The target was a SnoaL-like domain-containing protein from Actinomycetes.

Target sequence: MATFEPTSDIDKHAELYAQVLNSGDAEALNALYTEDAIAVWEPDQPLTGAARKAALAEFLTMNPVMTAKTRESYVTGDTALLFVDWTMEIDTPDGRRSDSGVGVDVVRRGADGKWRHAVDSPYSGTK

Starting nanobody, numbered sequentially along the chain: QVQLQESGGGLVQAGGSLRLSCAASGINVMIYGLAWYRQTPGKQRERIAIIKINGKIEYVDSVKGRFTISRDDAKNTMYLQMNSLIPEDTAVYYCNLGFTYGDLIAEFWGRGTQVTVSS

Co-folded model of the target and the binder:
């Protein structure tokens, strides 16, 4: 079993995120978020705290397969803005569905020197 | 395995009330958009009420003020309280749960429950 942990290399964060998501490991995936992180998968409907964790766990039941590649990264201190090209497939009641987009994510470096999502915003770069 | 179980339909006199329930199993309603739809023969299914994940509630004009959508997360159940029923409310009522990741949408439907409002 592969052991996943956050990375200190901002240019590897997005690929690591996809790798962990593809593993189906909810605990490892949540470790790639800060405690107060928000997930904005729909406009004006941020998921925080327990709701974010529950939504991630539910998403993993849909057998997701993701690719991710950092298009641009901008770092200032302990804050980074990432533009991430991604693809995603999931199982739905109506069959397997796919999509792609450009995420615009805020990532924060913690006291341990590791980068984690602070704002997970996968559709902000395509609308 | 996801299952949606609707109840509370039936025959009622005009002016009366019914409360529809939709109990979910295998799914956590807290992280879904929750909606009621209705359908009359020969017409398309119409969404009449929704609770969005952010808690915002919307109704179509024809039921506004008479119908109330609600949810009980502890019971993993959503409800539709229907008051001041009129014969035009006669339809099959469906519950709908939608999990959304942008344009990737997973929807789950109940089998429907008949509501008949007699004059």
């Amino acid at each position: 079993m592969a052991t996943f942990e956050p990375t200190s290399d901002i240019d590897k964060h997005a690929e690591l995120y996809a790798q962990v998501l593809n593993s189906g490991d909810a605990e490892a995936l949540n470790a790639l978020y800060t405690e107060d992180a928000i997930a904005v998968w729909e406009p004006d409907q941020p998921l925080t705290g327990a709701a974010r964790k529950a939504a991630l766990a539910e998403f993993l039941t849909m057998n997701p397969v993701m690719t991710a590649k950092t298009r641009e990264s901008y770092v200032t201190g302990d804050t980074a803005l990432l533009f991430v090209d991604w693809t995603m497939e999931i199982d739905t009641p109506d069959g397997r569905r796919s999509d792609s987009g450009v995420g615009v994510d805020v990532v924060r470096r913690g006291a341990d020197g590791k980068w984690r999502h602070a704002v997970d915003s996968p559709y902000s770069g395509t609308k | 395995q996801v299952q949606l179980q609707e109840s509370g339909g039936g025959l009622v006199q005009a002016g009366g009330s019914l409360r529809l329930s939709c109990a979910a199993s295998g799914i956590n309603v807290m992280i879904y958009g929750l909606a009621w739809y209705r359908q009359t023969p020969g017409k398309q299914r119409e969404r009449i009420a929704i609770i969005k994940i952010n808690g915002k509630i919307e109704y179509v004009d024809s039921v506004k003020g008479r119908f109330t959508i609600s949810r009980d997360d502890a019971k993993n159940t959503m409800y539709l309280q229907m008051n001041s029923l009129i014969p035009e409310d006669t339809a099959v009522y469906y519950c709908n749960l939608g999990f959304t990741y942008g344009d990737l949408i997973a929807e789950f439907w109940g089998r429907g429950t008949q509501v008949t409002v007699s004059s």

All structures and outcomes here were computed rather than measured, with each mutation's effect inferred from the predicted interface.

The first round combined Asn54Ala in CDR2 with Thr100Ser, Tyr101Glu and Phe108Trp in CDR3. Asn54 had hydrogen-bonded to the target's Asp44 and Gln45, while Thr100 touched its Glu42 and Phe108 its Pro93. Tyr101 lay among the target's Trp41, Phe59, Trp86, Met88, Pro122 and Tyr123. Computed binding fell sharply, and no reliable pose emerged. Placing a charge in that hydrophobic pocket was a plausible cause, though no mutation was isolated.

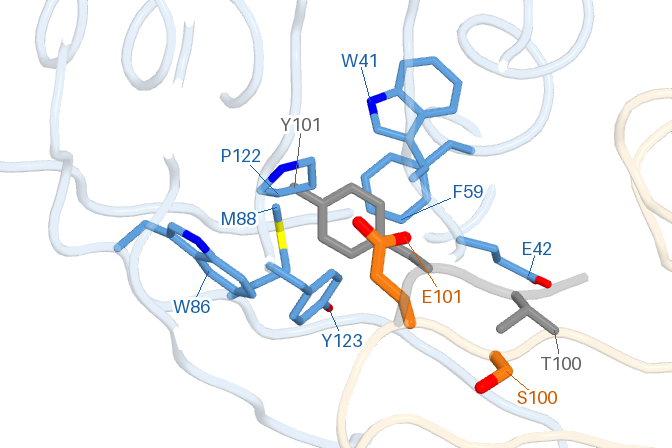
Tyr101Glu and Thr100Ser near target Trp41, Glu42 and Phe59, with old side chains gray, new ones orange and target residues blue. The close-ups each come from a single predicted structure, whose polar contacts are dashed; the text goes by what most predictions agree on, which may be fewer bonds.

Round two made Leu104Phe alone, at a CDR3 residue that rested against the target's Met88, Ile90 and Arg97 to Asp99. The variant was expected to be a much weaker binder and could not be placed with confidence. Since both residues are hydrophobic, the rigid, larger ring probably did not fit.

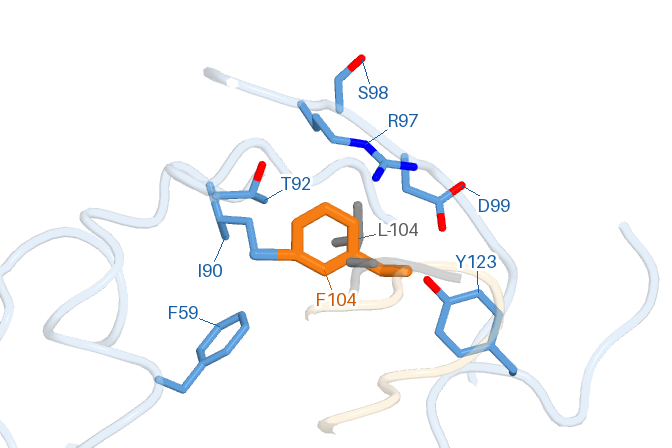
Leu104Phe beside target Ile90, Arg97, Ser98 and Asp99.

Round three paired Lys56Arg, at a CDR2 position without lasting contact, with Thr100Val, next to the target's Glu42. Computed binding went up, and the variant became the current lead. Arg56 formed a salt bridge with the target's Asp44, and Val100 still touched Glu42. Either the charge pairing or the less polar side chain at 100 could have helped.

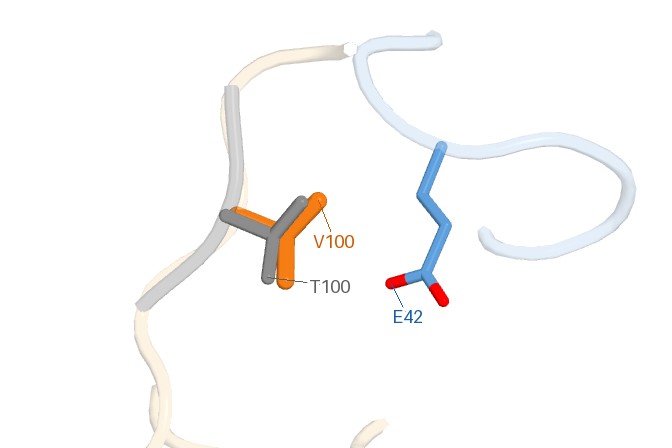
Thr100Val beside target Glu42.

Round four introduced Ile53Leu, Asn54Arg, Arg56Val and Tyr101Gln. In the current lead, Ile53 touched the target's Gln45 and Leu47, Asn54 bonded to Gln45, Arg56 paired with Asp44, and Tyr101 filled its pocket. Predicted binding dropped steeply, leaving no trustworthy pose. Disturbing CDR2 and making the pocket residue polar may both have contributed.

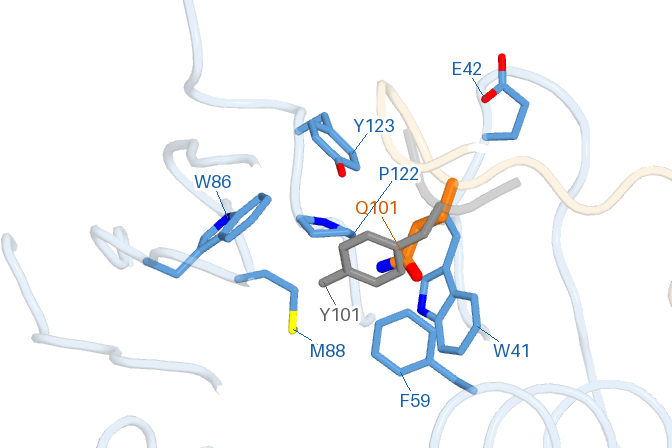
Tyr101Gln among target Trp41, Phe59, Trp86 and Tyr123.

In round five, the mutations were Tyr32Leu and Phe99Ile. Tyr32, in CDR1, had hydrogen-bonded to the target's helical Glu58, while Phe99 lay against the target's Trp41, Ala55, Glu58, Phe59 and Met62. A much weaker binder was predicted, with its placement uncertain. Leucine cannot supply that hydrogen bond, and isoleucine may have covered too little of the surface.

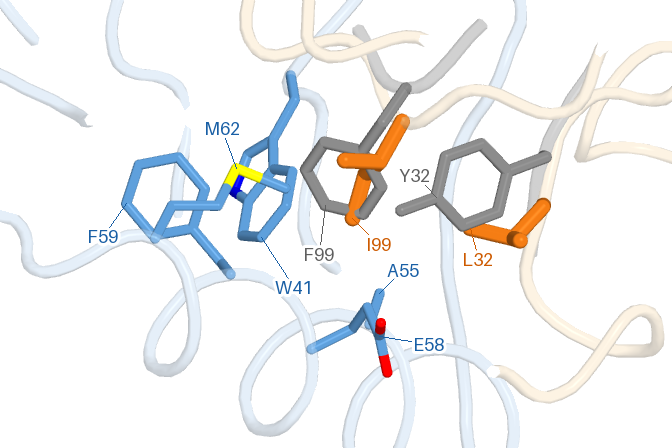
Phe99Ile and Tyr32Leu near target Trp41, Glu58, Phe59 and Met62.

Round six tested Tyr101Ile alone, replacing the ring in the hydrophobic pocket. Computed binding went down. Ile101 kept contact with the target's Trp41, Phe59 and Tyr123 but no longer reached Trp86, Met88 or Pro122, and the binder's Asp103 lost a backbone hydrogen bond to Tyr123. The pocket apparently needed reach as well as hydrophobicity.

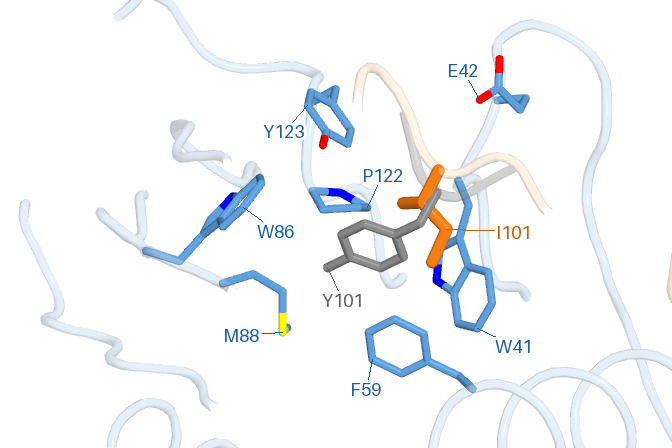
Tyr101Ile among target Trp41, Phe59, Trp86, Met88 and Pro122.

Round seven took the current lead and combined Tyr101Ile with Ala106Asn, where alanine had touched the target's Met62 and Thr92. This time the computed loss was large. Asn106 kept those neighbours, but the binder's Gly102 switched its backbone bond from target Trp41 to Glu42, and CDR2 loosened from Gln45. Comparison with round six suggested that the larger, polar asparagine added a penalty, perhaps by displacing the loop.

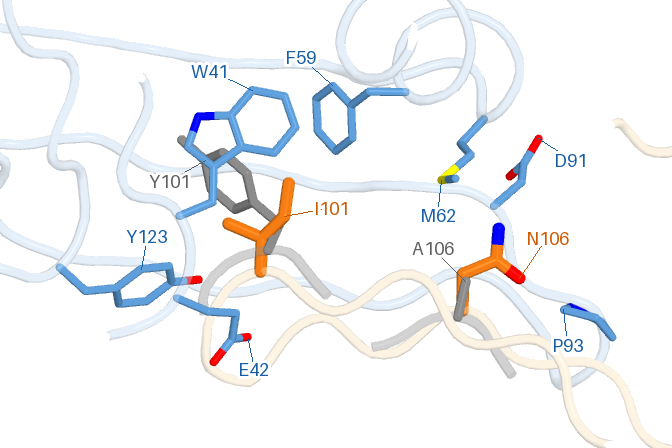
Tyr101Ile and Ala106Asn near target Trp41, Phe59, Met62 and Pro93.

Round eight brought Ile53Thr, Asn54Tyr, Phe99Leu and Phe108Leu. The CDR2 pair had held the target's Gln45 and Leu47, while Phe99 met the helix around Phe59 and Phe108 met Pro93. Computed binding declined heavily, with no dependable pose. Weaker packing at several sites was possible, but the effects could not be separated.

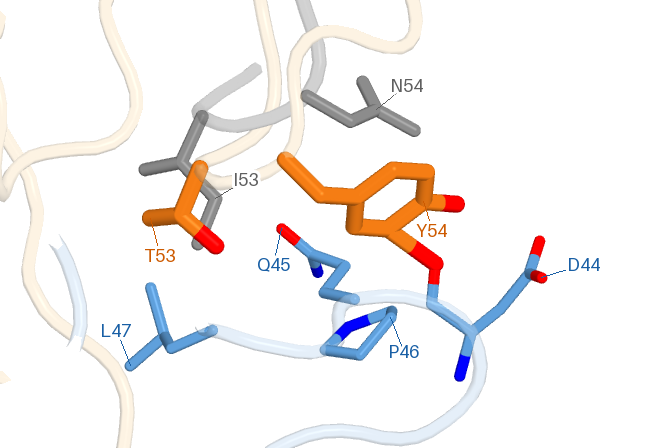
Asn54Tyr and Ile53Thr along target Asp44 to Leu47.

Round nine comprised Ile31Asn, Gly102Leu, Leu104Lys and Ile105Glu. Ile31 had sat on the target's Ala54, Ala55 and Glu58, and Gly102 bonded backbone to backbone with its Trp41. Leu104 covered the target's strands, and Ile105 grazed Thr92. The result was expected to bind far more weakly, and its pose was unresolved. Polar groups on packing surfaces, or a side chain replacing glycine, might have been responsible.

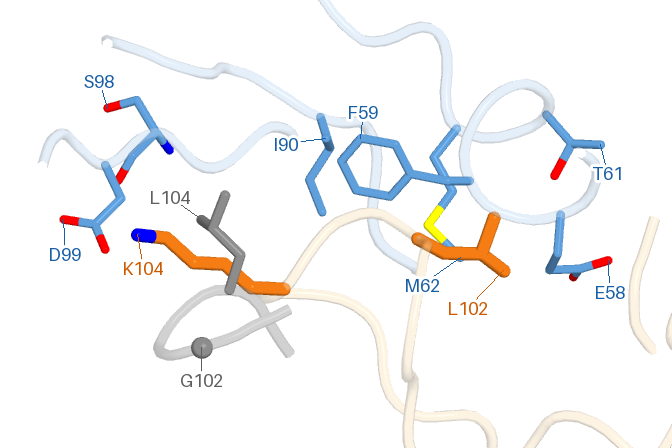
Leu104Lys and Gly102Leu, overlaid on the earlier design's pose, with target Phe59, Met62, Ile90 and Asp99.

Round ten joined Tyr32Phe, which removed the hydroxyl at the target's Glu58, with Phe108Leu, at the contact with its Pro93. Predicted binding went down sharply, and no convincing complex formed. Such conservative mutations suggested that the hydroxyl, the ring against proline, or both mattered.

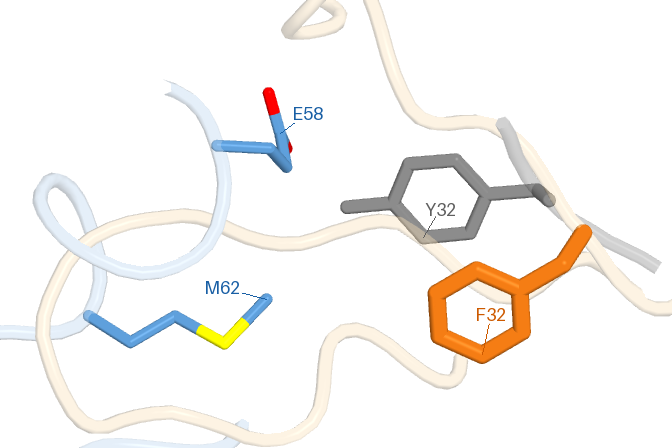
Tyr32Phe, overlaid on the earlier design's pose, near target Glu58 and Met62.

Round eleven made Tyr32Gln, Gly102Thr, Asp103Glu and Ile105Leu. On the target, Tyr32 had bonded to Glu58 and Gly102 to Trp41, while Ile105 brushed Thr92. Asp103 contacted Tyr123 but sat near the like-charged Asp99. The prediction was for much weaker binding, without a settled pose. Losing the tyrosine or glycine seemed likelier to matter than the two milder substitutions.

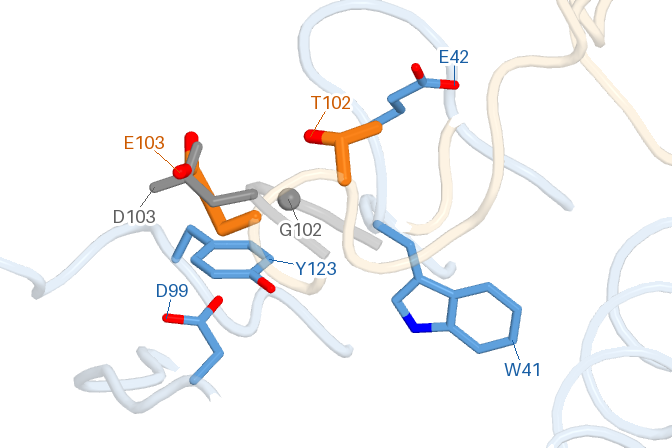
Gly102Thr and Asp103Glu near target Trp41, Glu42, Asp99 and Tyr123.

Round twelve made Ile31Val, shortening the side chain against the target's Ala54, Ala55 and Glu58. The variant was expected to be a stronger binder and took over as the current lead. Val31 preserved those contacts, and the binder's Asn54 gained a hydrogen bond to target Gln45. The smaller residue may have let the nanobody settle more comfortably against the helix.

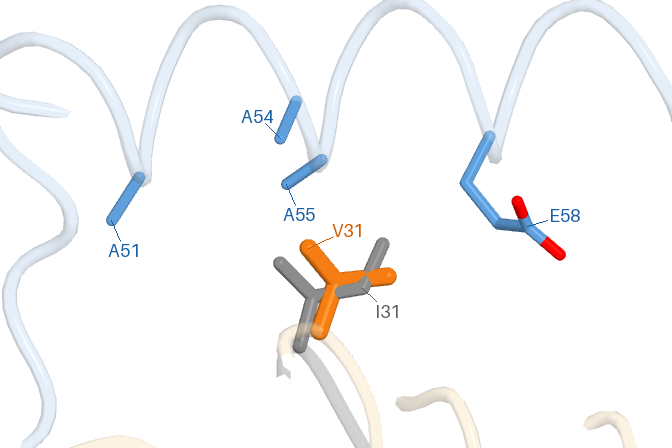
Ile31Val against target Ala51, Ala54, Ala55 and Glu58.

Round thirteen coupled Phe99Ile, on the patch spanning the target's Trp41 to its helix, with Asp103Ser, near its Asp99 and Tyr123. Computed binding went down substantially. Ser103 hydrogen-bonded to Asp99 but left Tyr123, Ile99 retained only Met62, and the binder's Asn54 lost its bonds to Gln45. Relieving the charge repulsion apparently could not offset the lost packing.

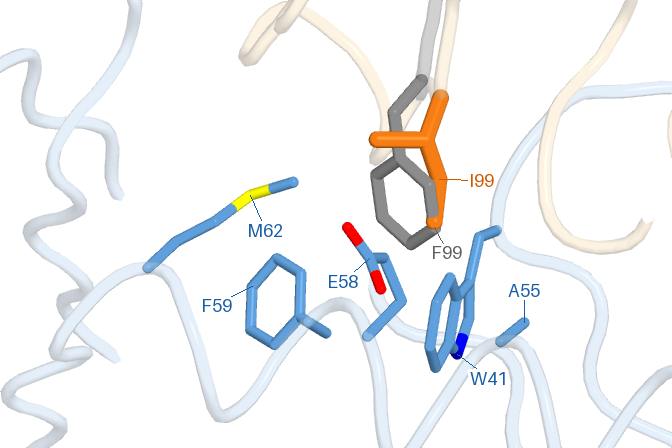
Phe99Ile with target Trp41, Ala55, Glu58, Phe59 and Met62.

Round fourteen made Val29Ile, Lys52Arg, Arg56Lys and Glu58Asn in the binder. Val29 and the binder's own Glu58 had no persistent contacts, whereas Lys52 touched the target's Gln45 and Arg56 paired with its Asp44. Computed binding was essentially unchanged, so the current lead stayed. Arg52 gained a salt bridge to target Glu42 while the bridge at 56 disappeared, possibly an even trade.

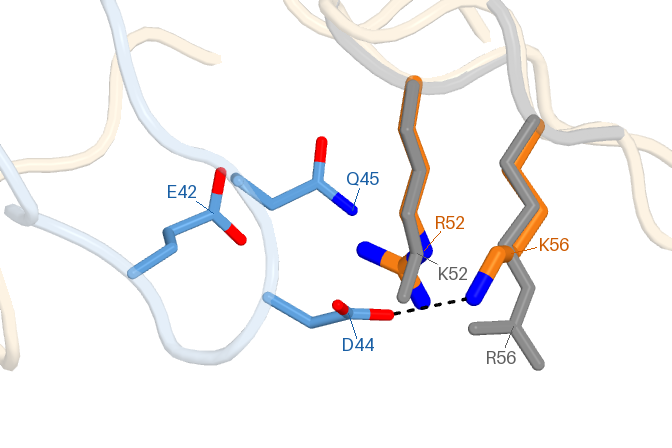
Lys52Arg and Arg56Lys near target Glu42, Asp44 and Gln45.

Round fifteen combined Gly102Tyr, at the backbone link to the target's Trp41, with Leu104Met, over its Met88 and Ile90. A far weaker binder was expected. Met104 kept leucine's contacts, but Tyr102 touched target Pro122 and lost the Trp41 bond. The binder's Tyr101 also parted from Tyr123, and its Asn54 lost a backbone bond to Gln45. The bulk at 102 had probably distorted the loop.

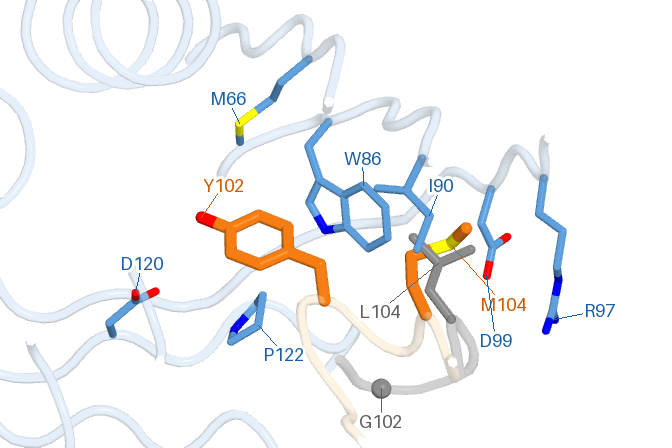
Leu104Met and Gly102Tyr near target Trp86, Ile90, Asp99 and Pro122.

Round sixteen introduced Met30Arg, Gly33Asn, Gly98Leu and Asp103Glu. Met30 had only skimmed the target's Ala54, neither glycine made steady contact, and Asp103 lay by its Tyr123 and Asp99. Computed binding rose, making this the current lead.

Arg30 touched target Ala50, Asn33 hydrogen-bonded to Glu42 and Gln45, and Leu98 stayed clear of the target. Glu103 kept Tyr123, added a backbone bond to Arg97 and no longer sat close to Asp99. The binder's Lys52 gained a salt bridge to Glu42, and its Asn28 and Ile53 gained backbone bonds. The richer polar network plausibly outweighed some lost CDR3 contacts, though no single mutation could be credited.

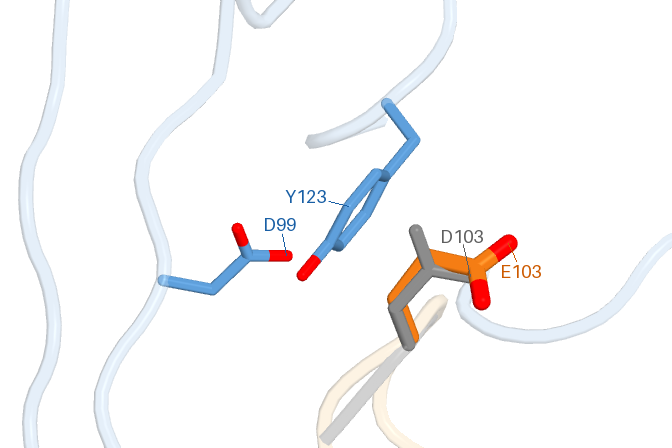
Asp103Glu near target Asp99 and Tyr123.

Round seventeen tried Val100Ile at the contact with the target's Glu42. Predicted binding held about level, and the current lead was kept. Ile100 made the same contact, so the extra carbon seemingly added little.

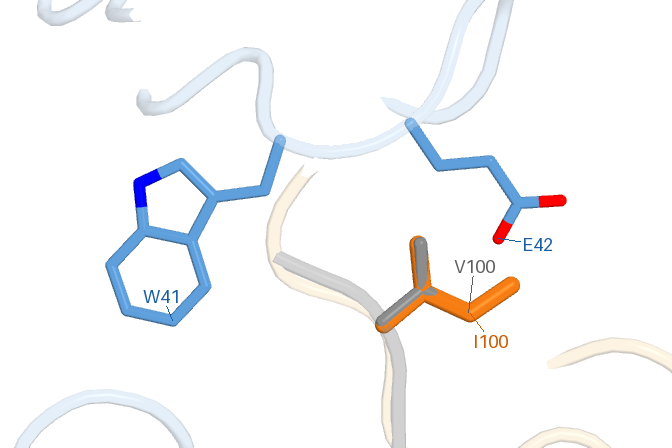
Val100Ile beside target Trp41 and Glu42.

The best design was that of round sixteen, expected to be a much stronger binder than the start, with a confidently predicted interface. It carried Met30Arg, Ile31Val, Gly33Asn, Lys56Arg, Gly98Leu, Thr100Val and Asp103Glu.

Final sequence: QVQLQESGGGLVQAGGSLRLSCAASGINVRVYNLAWYRQTPGKQRERIAIIKINGRIEYVDSVKGRFTISRDDAKNTMYLQMNSLIPEDTAVYYCNLLFVYGELIAEFWGRGTQVTVSS

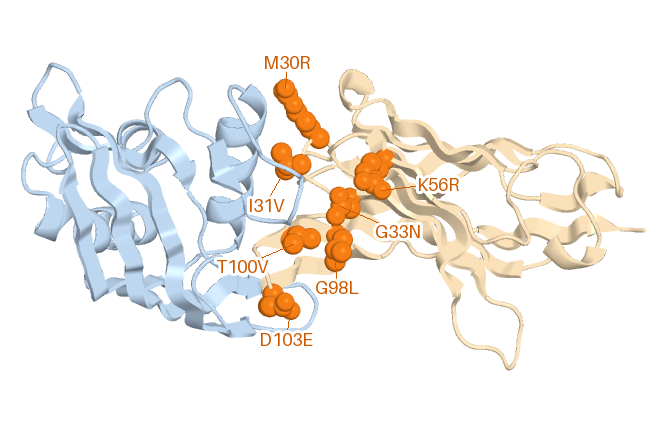
The final complex, with the target pale blue, the binder pale orange and side chains differing from the start as orange spheres.

The predictions favored a hydrophobic CDR3 core: Tyr101 reaching into the pocket by the target's Trp41 and Phe59, and leucine rather than phenylalanine at 104. Small residues suited the edges, with valine at 31 and alanine at 106, while position 100 accepted valine or isoleucine. Tyr32, Phe99, Gly102 and Phe108 also appeared worth keeping, although they were only ever mutated alongside other residues.

Around that core, the favored designs offered hydrogen-bonding and basic side chains to the target's Glu42, Asp44 and Gln45, through Asn33, Lys52 and Asn54. Arg56 was retained, but its salt bridge was absent from the final model. The predictions argued against shortening or polarizing the pocket residue, stripping the aromatic contacts, or crowding the backbone link between Gly102 and the target's Trp41.